# Fitting a minibinder to an OmpH family outer membrane protein

The binder covers a helical surface on an OmpH family outer membrane protein from Bacteroidota, where aromatic and aliphatic side chains lie among charged and polar ones. The 63-residue minibinder meets this surface with four strands and their loops.

Target sequence: MKKILLSLSLLLFAAVSVHAQKMAYVDTEYIMGQIPEYKSAQDEIERISQQWQEELEAKYQAIEQLYADYQAQEVLLPEDVKQEKQEEIFQAEREAKEYREKKFGYDGELFALQESKMKPIQDRVFRAVETIAKRRRFDLVFDKAGEVTWLYTNATYDLSNEVLEEMGFPVPGNE

Starting binder: DGLERAKEIAREFAKEKGLPFSFEGEYFFNDDLFVRYSKKKNRLFIRYRDKNGKPHFLQFDVD

Predicted structure:
């Protein structure tokens, strides 16, 4: 009886071992680099960011002029006029700071622009990954371009080119 | 290399005035201190408040 129980336990253990999770990975940096819409989105973000930087630079140059004008006139001004011009300078300083924070701050318009342009493309990639994973019954698909350091990956489990084909894009090498 | 020289001048100025200073790019601001380096003019612009809260508006040639 004990020998039969040991044999059944070994068979159950072996059965559990056969049912390991099926895993694959993608390289989203590589995939995104093959999508023309991604390049166009990057170019548009850069163009708008440069426009905002030029507007911010113009605001700083206006502040510099106000400093120069005030320094040239200060000794000749009544105290109430000095205070009025100082307030003009402080207002210009606040406007430049507020513009910078609004455009380039942590949750500013540049961040929102990047999300609005990139998220639709990322969502298409993720939907293609999901479609392939369900069809081929993968339990997990990892992003090789993610935060986790990868020391070794087997190319057989790389779905990146299949994702491109699923999305309707040519695969580099066309083979 | 005018930006690095401008940072040195601004840091020494803030230390002399006892003002906290952290230089990020060409600009720094708070209510007590405004610092801007103009690359085009190679000139440092500083507004600071003295102990009495009076503002002072200064320019320094970087070179």
């Amino acid at each position: 009886m004990k020998k039969i129980l040991l044999s059944l336990s070994l068979l159950l253990f072996a059965a559990v071992s056969v049912h390991a999770q099926k895993m694959a990975y993608v390289d989203t940096e590589y995939i995104m680099g093959q999508i023309p819409e991604y390049k166009s989105a990057q170019d548009e973000i850069e163009r708008i960011s440069q426009q905002w930087q030029e507007e911010l630079e113009a605001k700083y140059q206006a502040i510099e002029q106000l400093y120069a004008d005030y320094q040239a006139q200060e000794v000749l001004l009544p105290e109430d006029v000095k205070q009025e011009k100082q307030e003009e300078i402080f207002q210009a300083e606040r406007e430049a700071k507020e513009y910078r924070e609004k455009k380039f701050g942590y949750d500013g318009e540049l961040f929102a622009l990047q999300e609005s342009k990139m998220k639709p493309i990322q969502d298409r990639v993720f939907r293609a990954v999901e479609t392939i994973a369900k069809r081929r019954r993968f339990d997990l698909v990892f992003d090789k371009a993610g935060e986790v350091t990868w020391l070794y990956t087997n190319a057989t489990y790389d779905l990146s080119n299949e994702v491109l084909e699923e999305m309707g894009f040519p695969v580099p090498g066309n083979e | 290399d005018g930006l690095e020289r401008a940072k040195e001048i601004a840091r020494e100025f803030a230390k002399e005035k006892g003002l906290p200073f952290s230089f990020e790019g060409e600009y720094f601001f708070n209510d007590d201190l405004f610092v801007r380096y103009s690359k085009k003019k190679n000139r440092l612009f500083i507004r600071y408040r003295d102990k009495n809260g009076k503002p002072h508006f200064l320019q320094f040639d970087v070179d």

Every structure and binding outcome here is a computational prediction, not a measurement. All mutations are in the binder, and each mutant is made from and compared with the running best, initially the starting design.

## p.Arg36Ile, p.Phe57Glu, p.Leu58Ser

Q: Is this a predicted gain-of-affinity mutant?

A: No, predicted affinity falls sharply, and the starting design stays. Arg36 originally forms salt bridges with target Glu57 and Glu64, while Phe57 lies against target Tyr67, Tyr70, Gln86, Ile89 and Phe90. Leu58 only grazes the target. A carboxylate at position 57 plausibly suits that largely hydrophobic patch poorly, but the mutant has no reliable pose to check.

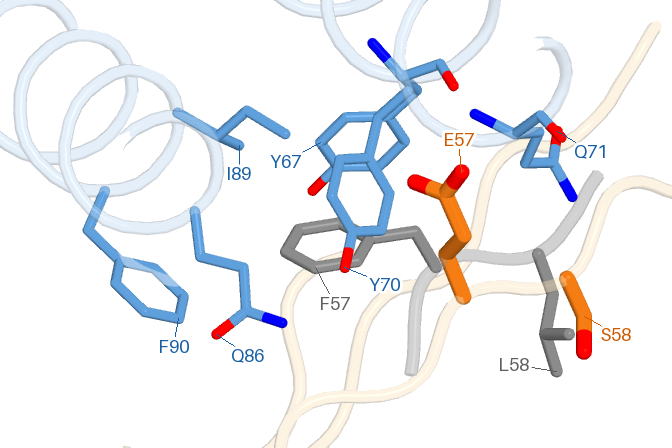
Mutations p.Phe57Glu and p.Leu58Ser are overlaid on the earlier pose, with old side chains gray, new ones orange, and target residues, including Tyr67 and Phe90, blue. The close-ups each come from a single predicted structure, whose polar contacts are dashed; a bond that most other predictions lack is treated as absent in the text.

## p.Tyr27Glu, p.Phe34Met, p.Arg47Ile, p.Gln59Leu

Q: Would these mutations hurt how the binder sticks?

A: Yes, they are predicted to hurt badly. In the running best, Tyr27 rests on target Tyr60, and Phe34 on target Ile63, Tyr67 and Glu93. Arg47 pairs with target Glu93, and Gln59 hydrogen-bonds to target Gln71. The new arrangement is uncertain, but losing both aromatic packing and polar partners could explain the drop.

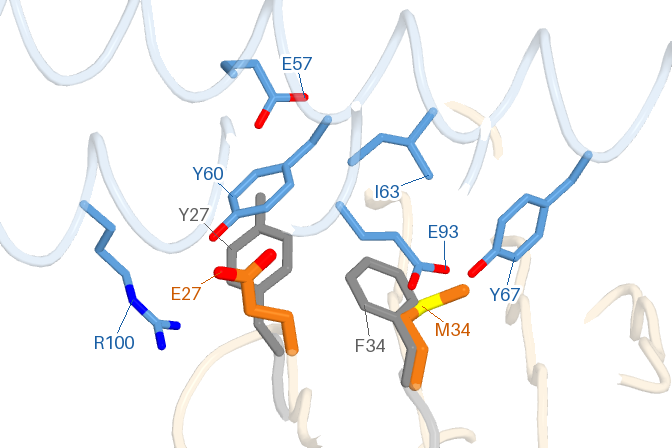
Mutations p.Tyr27Glu and p.Phe34Met are overlaid on the earlier pose near target Tyr60, Ile63 and Tyr67.

## p.Phe34Ile, p.Lys40Glu, p.Phe45Leu, p.Leu58Phe

Q: Is binding enhanced in this mutant?

A: No, modelled binding is greatly diminished. Phe45 normally lies against target Glu64 and Tyr67, sharing that tyrosine with Phe34, whereas Lys40 and Leu58 are peripheral. Both rings give way to aliphatic groups, so hydrophobicity alone may be insufficient, although no dependable complex emerges to confirm this.

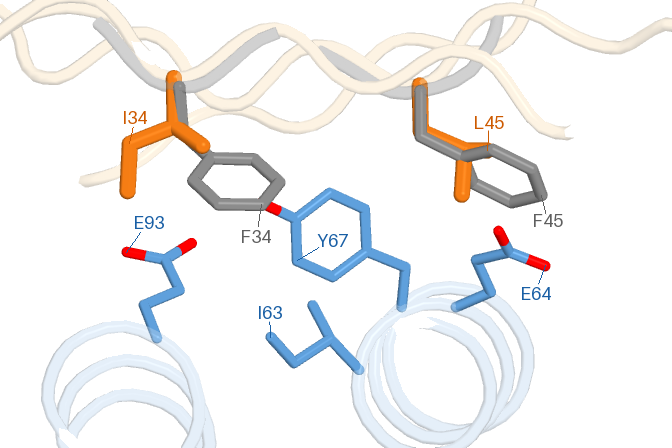
Mutations p.Phe34Ile and p.Phe45Leu are overlaid on the earlier pose near target Ile63, Glu64 and Tyr67.

## p.Phe29Ser, p.Phe34Arg, p.Arg49Lys

Q: I would appreciate your view: does this mutant stick better?

A: No, predicted binding is far worse. Beforehand, Phe29 leans on target Lys97 and Arg49 on target Phe90. The new contacts cannot be assigned, but serine offers little packing surface, and Arg34 would bring charge beside target Ile63. Either could contribute.

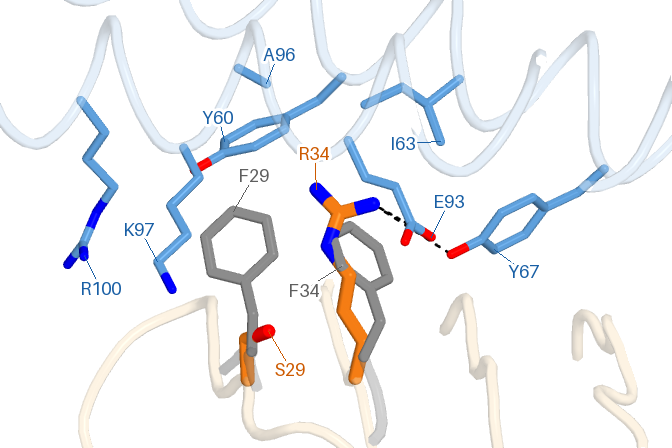
Mutations p.Phe34Arg and p.Phe29Ser appear with target Ile63, Tyr67, Glu93 and Lys97.

## p.Phe34Met, p.Lys40Arg, p.Phe45Tyr, p.Arg49Lys

Q: Does this mutant lose affinity?

A: Yes, computed affinity drops. The exchanges are conservative: positions 40 and 49 stay positive, methionine is hydrophobic, and tyrosine adds only a hydroxyl. Even so, the binder cannot be placed reliably, perhaps because packing around target Tyr67 depends on the shapes of Phe34 and Phe45.

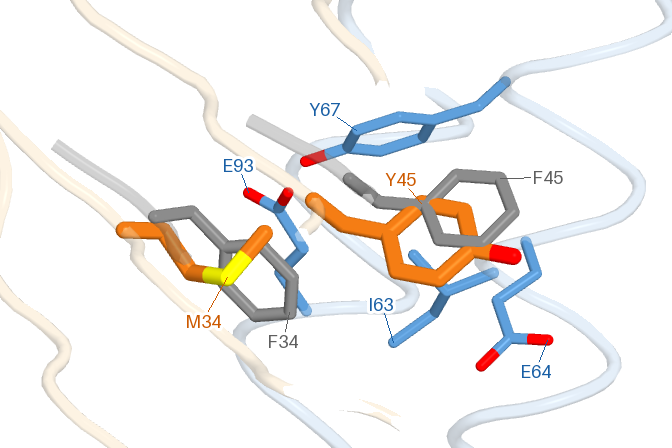
Mutations p.Phe34Met and p.Phe45Tyr appear with target Ile63, Glu64, Tyr67 and Glu93.

## p.Tyr27Phe, p.Phe45Glu, p.Pro55Ile, p.Leu58His

Q: Is this a gain-of-affinity combination?

A: No, it greatly reduces predicted affinity. Position 27 keeps its ring, and position 55, originally against target Gln86 and Phe90, stays nonpolar. Leu58 has little contact to lose. The likeliest problem is Glu45, which would put negative charge beside target Glu64, though the pose is unresolved.

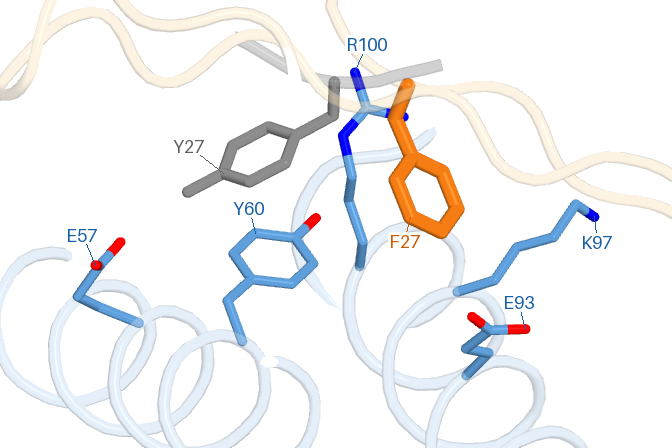
Mutation p.Tyr27Phe appears with target Tyr60, Lys97 and Arg100.

## p.Phe29Gln, p.Phe34Lys, p.Arg47Asn, p.Leu58Ala

Q: Would this set hurt the binder's hold on the target?

A: Yes, a severe loss is expected. Polar side chains replace the rings that cover target Lys97, Ile63 and Tyr67, and neutral asparagine cannot reproduce the salt bridge from Arg47 to target Glu93. Without a trustworthy pose, these remain probable causes.

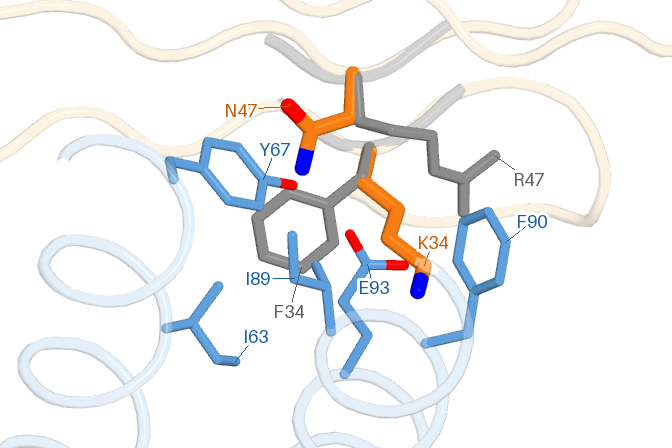
Mutations p.Arg47Asn and p.Phe34Lys are overlaid on the earlier pose near target Tyr67, Phe90 and Glu93.

## p.Phe34Leu, p.Phe45Leu, p.Arg47Tyr, p.Arg49Lys

Q: Is binding enhanced by these mutations?

A: No, predicted binding is much diminished, and the starting design remains the running best. Arg47 both lies along target Tyr67 and Phe90 and pairs with target Glu93. Tyrosine could supply packing but no charge, while the leucines remove neighbouring rings. These losses may add up, although the new geometry is uncertain.

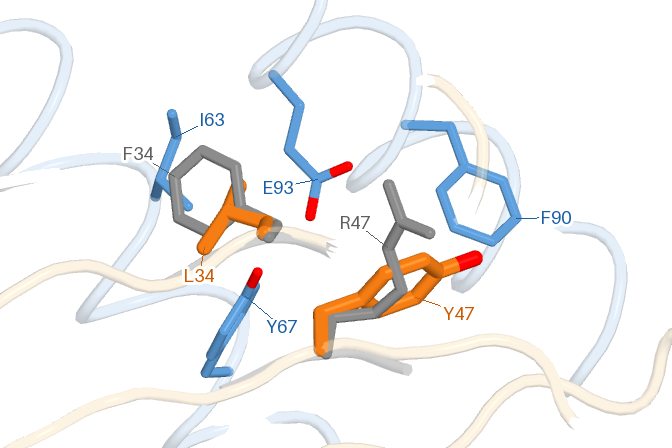
Mutations p.Arg47Tyr and p.Phe34Leu are overlaid on the earlier pose near target Tyr67, Phe90 and Glu93.

## p.Tyr27Leu, p.Arg36Leu, p.Pro55Val

Q: I am comparing designs: does this one stick better?

A: Yes, predicted binding improves greatly, and this becomes the running best. Leu27 keeps the contact with target Tyr60 and adds target Ala96 and Lys97. Leu36 gives up the arginine's salt bridges but still meets target Tyr60. Unchanged Glu26 now rests against and hydrogen-bonds to that tyrosine, and pairs with target Arg100.

Val55 retains target Phe90 but not Gln86, while binder Arg49 and Phe57 lose their packing against that ring. A better hydrophobic fit around target Tyr60 plausibly outweighs the losses, but no mutation can be credited alone.

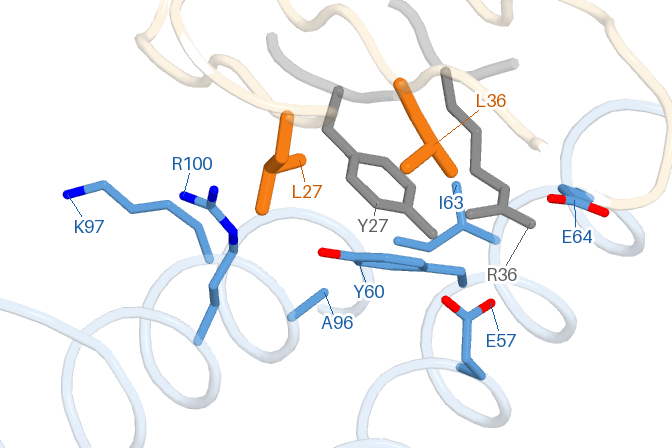
Mutations p.Tyr27Leu and p.Arg36Leu appear with target Tyr60, Glu64, Ala96 and Lys97.

## p.Glu26Ala, p.Phe34Leu, p.Phe57Asp

Q: Does this combination lose affinity?

A: Yes, the predicted loss is large. Alanine cannot keep the bonds from Glu26 to target Tyr60 and Arg100. Leu34 removes a ring from target Ile63, and Asp57 would bring charge toward target Tyr67, Tyr70 and Ile89. Any of these might explain why no convincing complex forms.

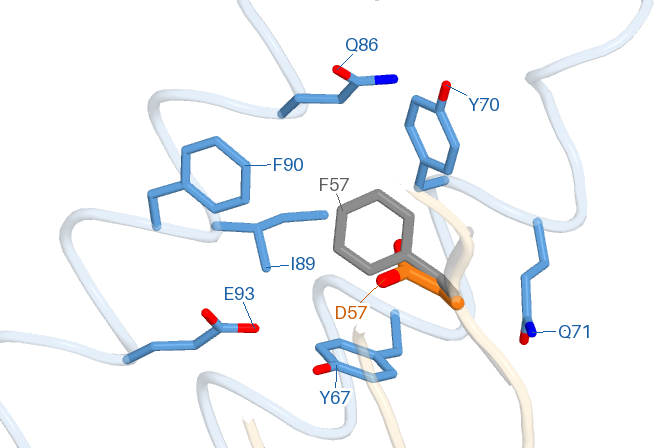
Mutation p.Phe57Asp is overlaid on the earlier pose near target Tyr67, Tyr70 and Ile89.

## p.Glu26Asp, p.Phe29Glu, p.Phe57Val, p.Gln59Glu

Q: Is this a gain-of-affinity mutant?

A: No, it reduces computed affinity. Asp26 preserves the bonds to target Tyr60 and Arg100. Glu29 gains a salt bridge with target Lys97 but loses the ring's packing against target Glu93 and Arg94. Val57 keeps the backbone hydrogen bond to target Gln71, whereas Glu59 now hardly reaches that residue. Binder Ser38 also loses its hydrogen bond to target Glu64. The new ion pair apparently cannot repay the lost packing and hydrogen bonds.

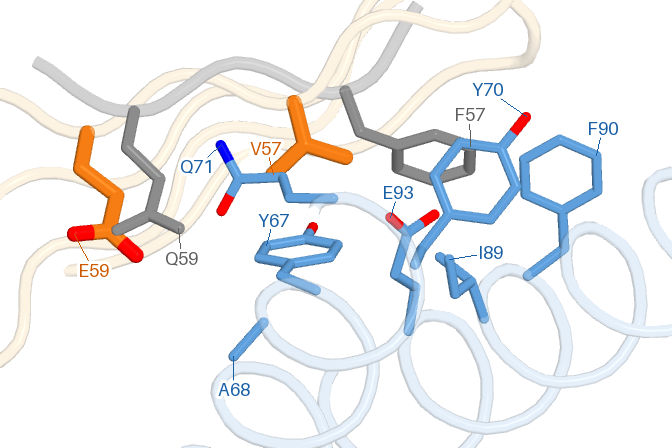
Mutations p.Phe57Val and p.Gln59Glu appear with target Tyr67, Tyr70 and Gln71.

## p.Ile46Val, p.Arg49Gly, p.Phe57Ala, p.Leu58Arg

Q: Would these changes hurt binding?

A: Yes, substantially, according to the prediction. Ile46, Arg49 and Leu58 only brush the target, while Phe57 spans target Tyr67, Tyr70, Gln86 and Ile89. Alanine may be too small there, and glycine may loosen the third strand. The mutant's placement is too uncertain to decide.

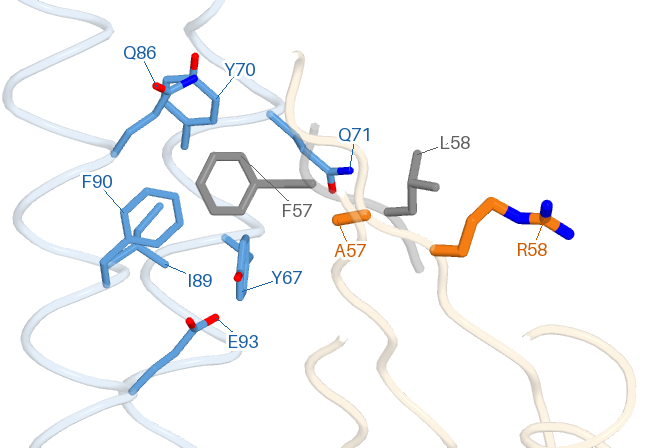
Mutations p.Phe57Ala and p.Leu58Arg appear with target Tyr67, Tyr70, Gln71 and Ile89.

## p.Phe34Val, p.Ile46Leu, p.Val55Met

Q: Is binding enhanced by this trio?

A: No, modelled binding is strongly diminished. Phe34 sits against target Ile63 and Glu93, but Val34 merely skims target Tyr67 and Glu93. Position 46 stays marginal, and Met55 adds target Gln86 while keeping Phe90. Elsewhere, binder Glu26 loses its hold on target Tyr60 and its salt bridge to Arg100, suggesting that altered packing can unsettle other parts of the interface.

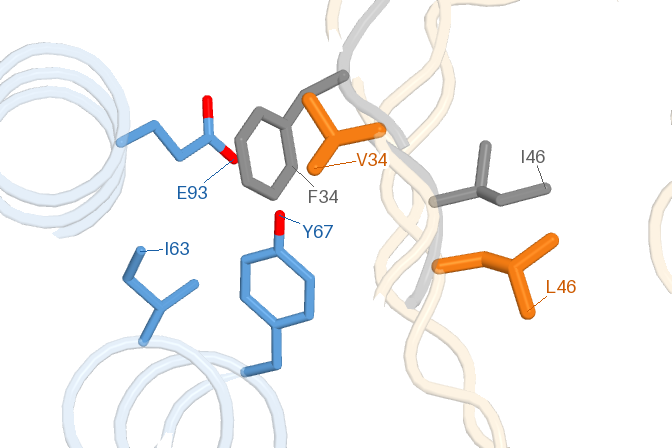
Mutations p.Phe34Val and p.Ile46Leu appear with target Ile63, Tyr67 and Glu93.

## p.Lys40Glu, p.Phe57Pro, p.Gln59Tyr

Q: In your view, do these mutations make the binder stick better?

A: No, expected binding is much worse. In the running best, Phe57 and Gln59 both hydrogen-bond to target Gln71, the former through a backbone bond, and Lys40 scarcely meets target Gln61. Proline lacks an amide hydrogen and fits strands poorly, so it may disrupt this region, though no reliable pose shows it.

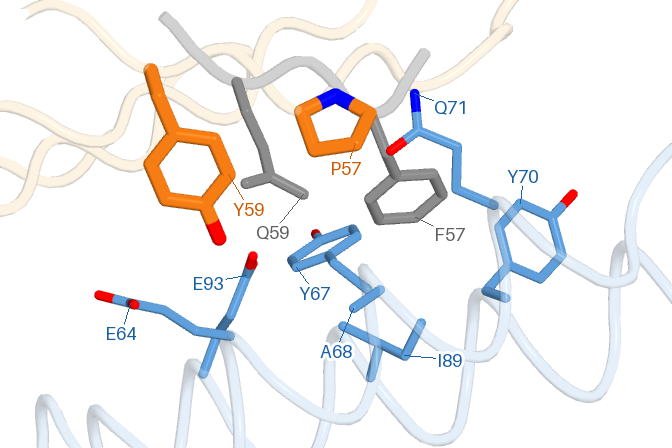
Mutations p.Phe57Pro and p.Gln59Tyr appear with target Tyr67, Tyr70 and Gln71.

## p.Glu26Asp, p.Leu27Tyr, p.Leu36Tyr

Q: Does this mutant lose affinity for the target?

A: Yes, predicted affinity falls. Tyr27 contacts target Lys97 and Arg100, abandoning the leucine's contacts with target Tyr60 and Ala96. Asp26 keeps its salt bridge but also leaves target Tyr60. Tyr36 retains that tyrosine and adds target Glu64. Together, the bulkier rings seem to fit this area less well than the leucines.

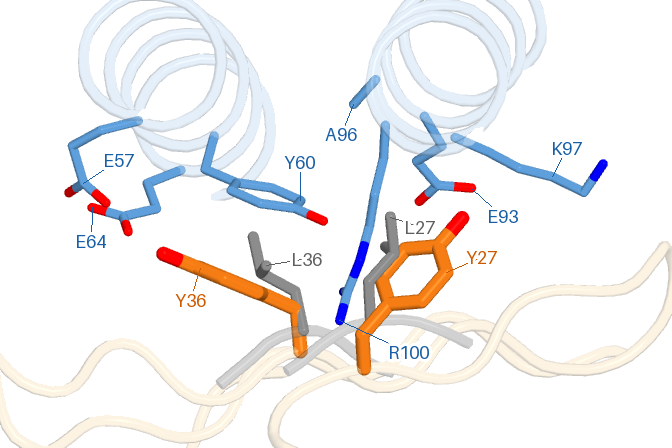
Mutations p.Leu27Tyr and p.Leu36Tyr appear with target Tyr60, Glu64, Lys97 and Arg100.

## p.Gly2Lys, p.Glu26Asp, p.Phe57Val, p.Phe60Lys

Q: Is this a gain-of-affinity combination?

A: Yes, predicted affinity improves, making this the running best. Asp26 maintains the bonds to target Tyr60 and Arg100. Val57 gives up target Gln86 and Ile89 but nestles against target Tyr67, Tyr70 and Gln71, keeping the backbone hydrogen bond. Binder Val55 picks up target Gln86.

Valine suits strands, which may help, while binder positions 2 and 60 make no steady contact before or after. The contacts do not fully explain the gain. Asp26 and Val57 also occur in the losing mutant with Glu29 and Glu59, which casts suspicion on those glutamates, although the lysines could matter too.

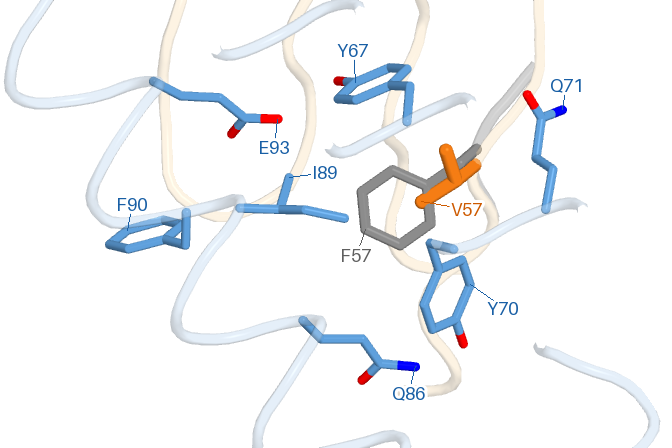
Mutation p.Phe57Val appears with target Tyr67, Tyr70, Gln71 and Gln86.

## p.Ser22Asp, p.Phe28Tyr, p.Arg43Lys

Q: Would these mutations hurt how the binder sticks?

A: No, they are predicted to have no real effect, and are not carried forward. None of these positions steadily touches the target with either side chain, which probably explains the tolerance.

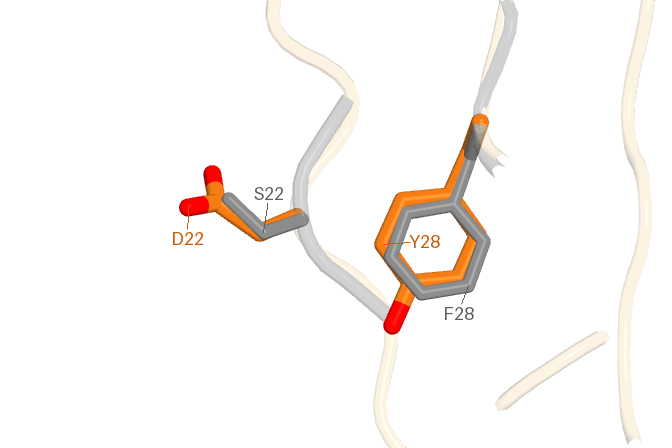
Mutations p.Ser22Asp and p.Phe28Tyr appear with no target residue close enough to draw.

## p.Phe34Leu, p.Leu36Lys, p.Phe45Tyr

Q: Is binding enhanced in this mutant?

A: No, computed binding is greatly diminished, so the running best stands. Leu34 removes the ring against target Ile63 and Glu93, and Tyr45 would add a hydroxyl near target Glu64 and Tyr67. Lys36 restores charge beside target Tyr60, but the starting design accommodates arginine there, so charge alone probably does not explain the lack of a credible pose.

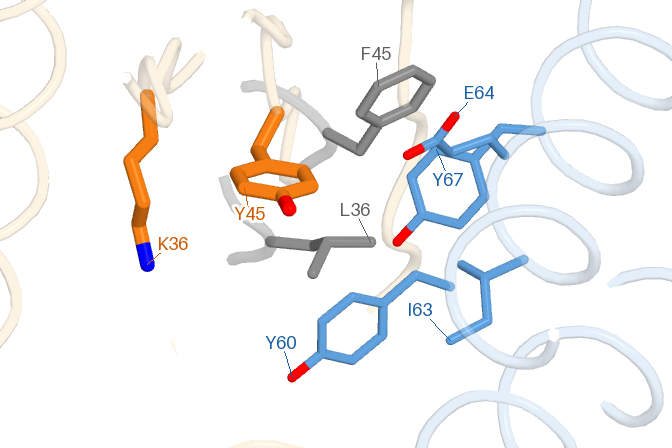
Mutations p.Leu36Lys and p.Phe45Tyr are overlaid on the earlier pose near target Tyr60, Glu64 and Tyr67.

## The resulting design

The overall best carries p.Gly2Lys, p.Glu26Asp, p.Tyr27Leu, p.Arg36Leu, p.Pro55Val, p.Phe57Val and p.Phe60Lys. Its interface is confidently modelled, and its predicted binding is far better than the starting design's.

Final binder: DKLERAKEIAREFAKEKGLPFSFEGDLFFNDDLFVLYSKKKNRLFIRYRDKNGKVHVLQKDVD

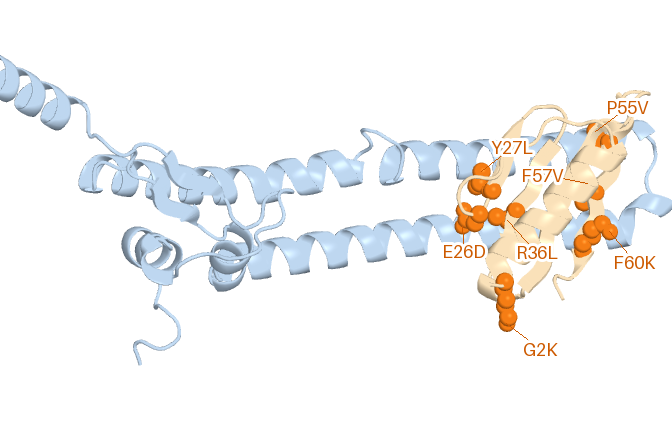
The whole final complex shows the target in pale blue, the binder in pale orange, and side chains that differ from the start as orange spheres.

## What this target wants from a binder

The predictions favor leucines at binder positions 27 and 36 around target Tyr60, with an acidic residue at 26 linking that tyrosine to target Arg100. They favor keeping Phe29 against target Lys97, Phe34 against target Ile63, and Phe45 against target Tyr67. Valines serve at 55 and 57, with the backbone hydrogen bond to target Gln71 intact. Polar partners complete the interface: Ser38 and Lys41 for target Glu64, Arg47 for target Glu93, and Gln59 for target Gln71.

Because mutations come in groups, rules for single positions remain inferences. Still, every mutant that replaces Phe29, Phe34, Phe45, Arg47 or Gln59 fares worse, even with conservative exchanges. The predictions favor leaving those residues alone, avoiding paired tyrosines at 27 and 36, and keeping acidic residues, alanine and proline out of position 57.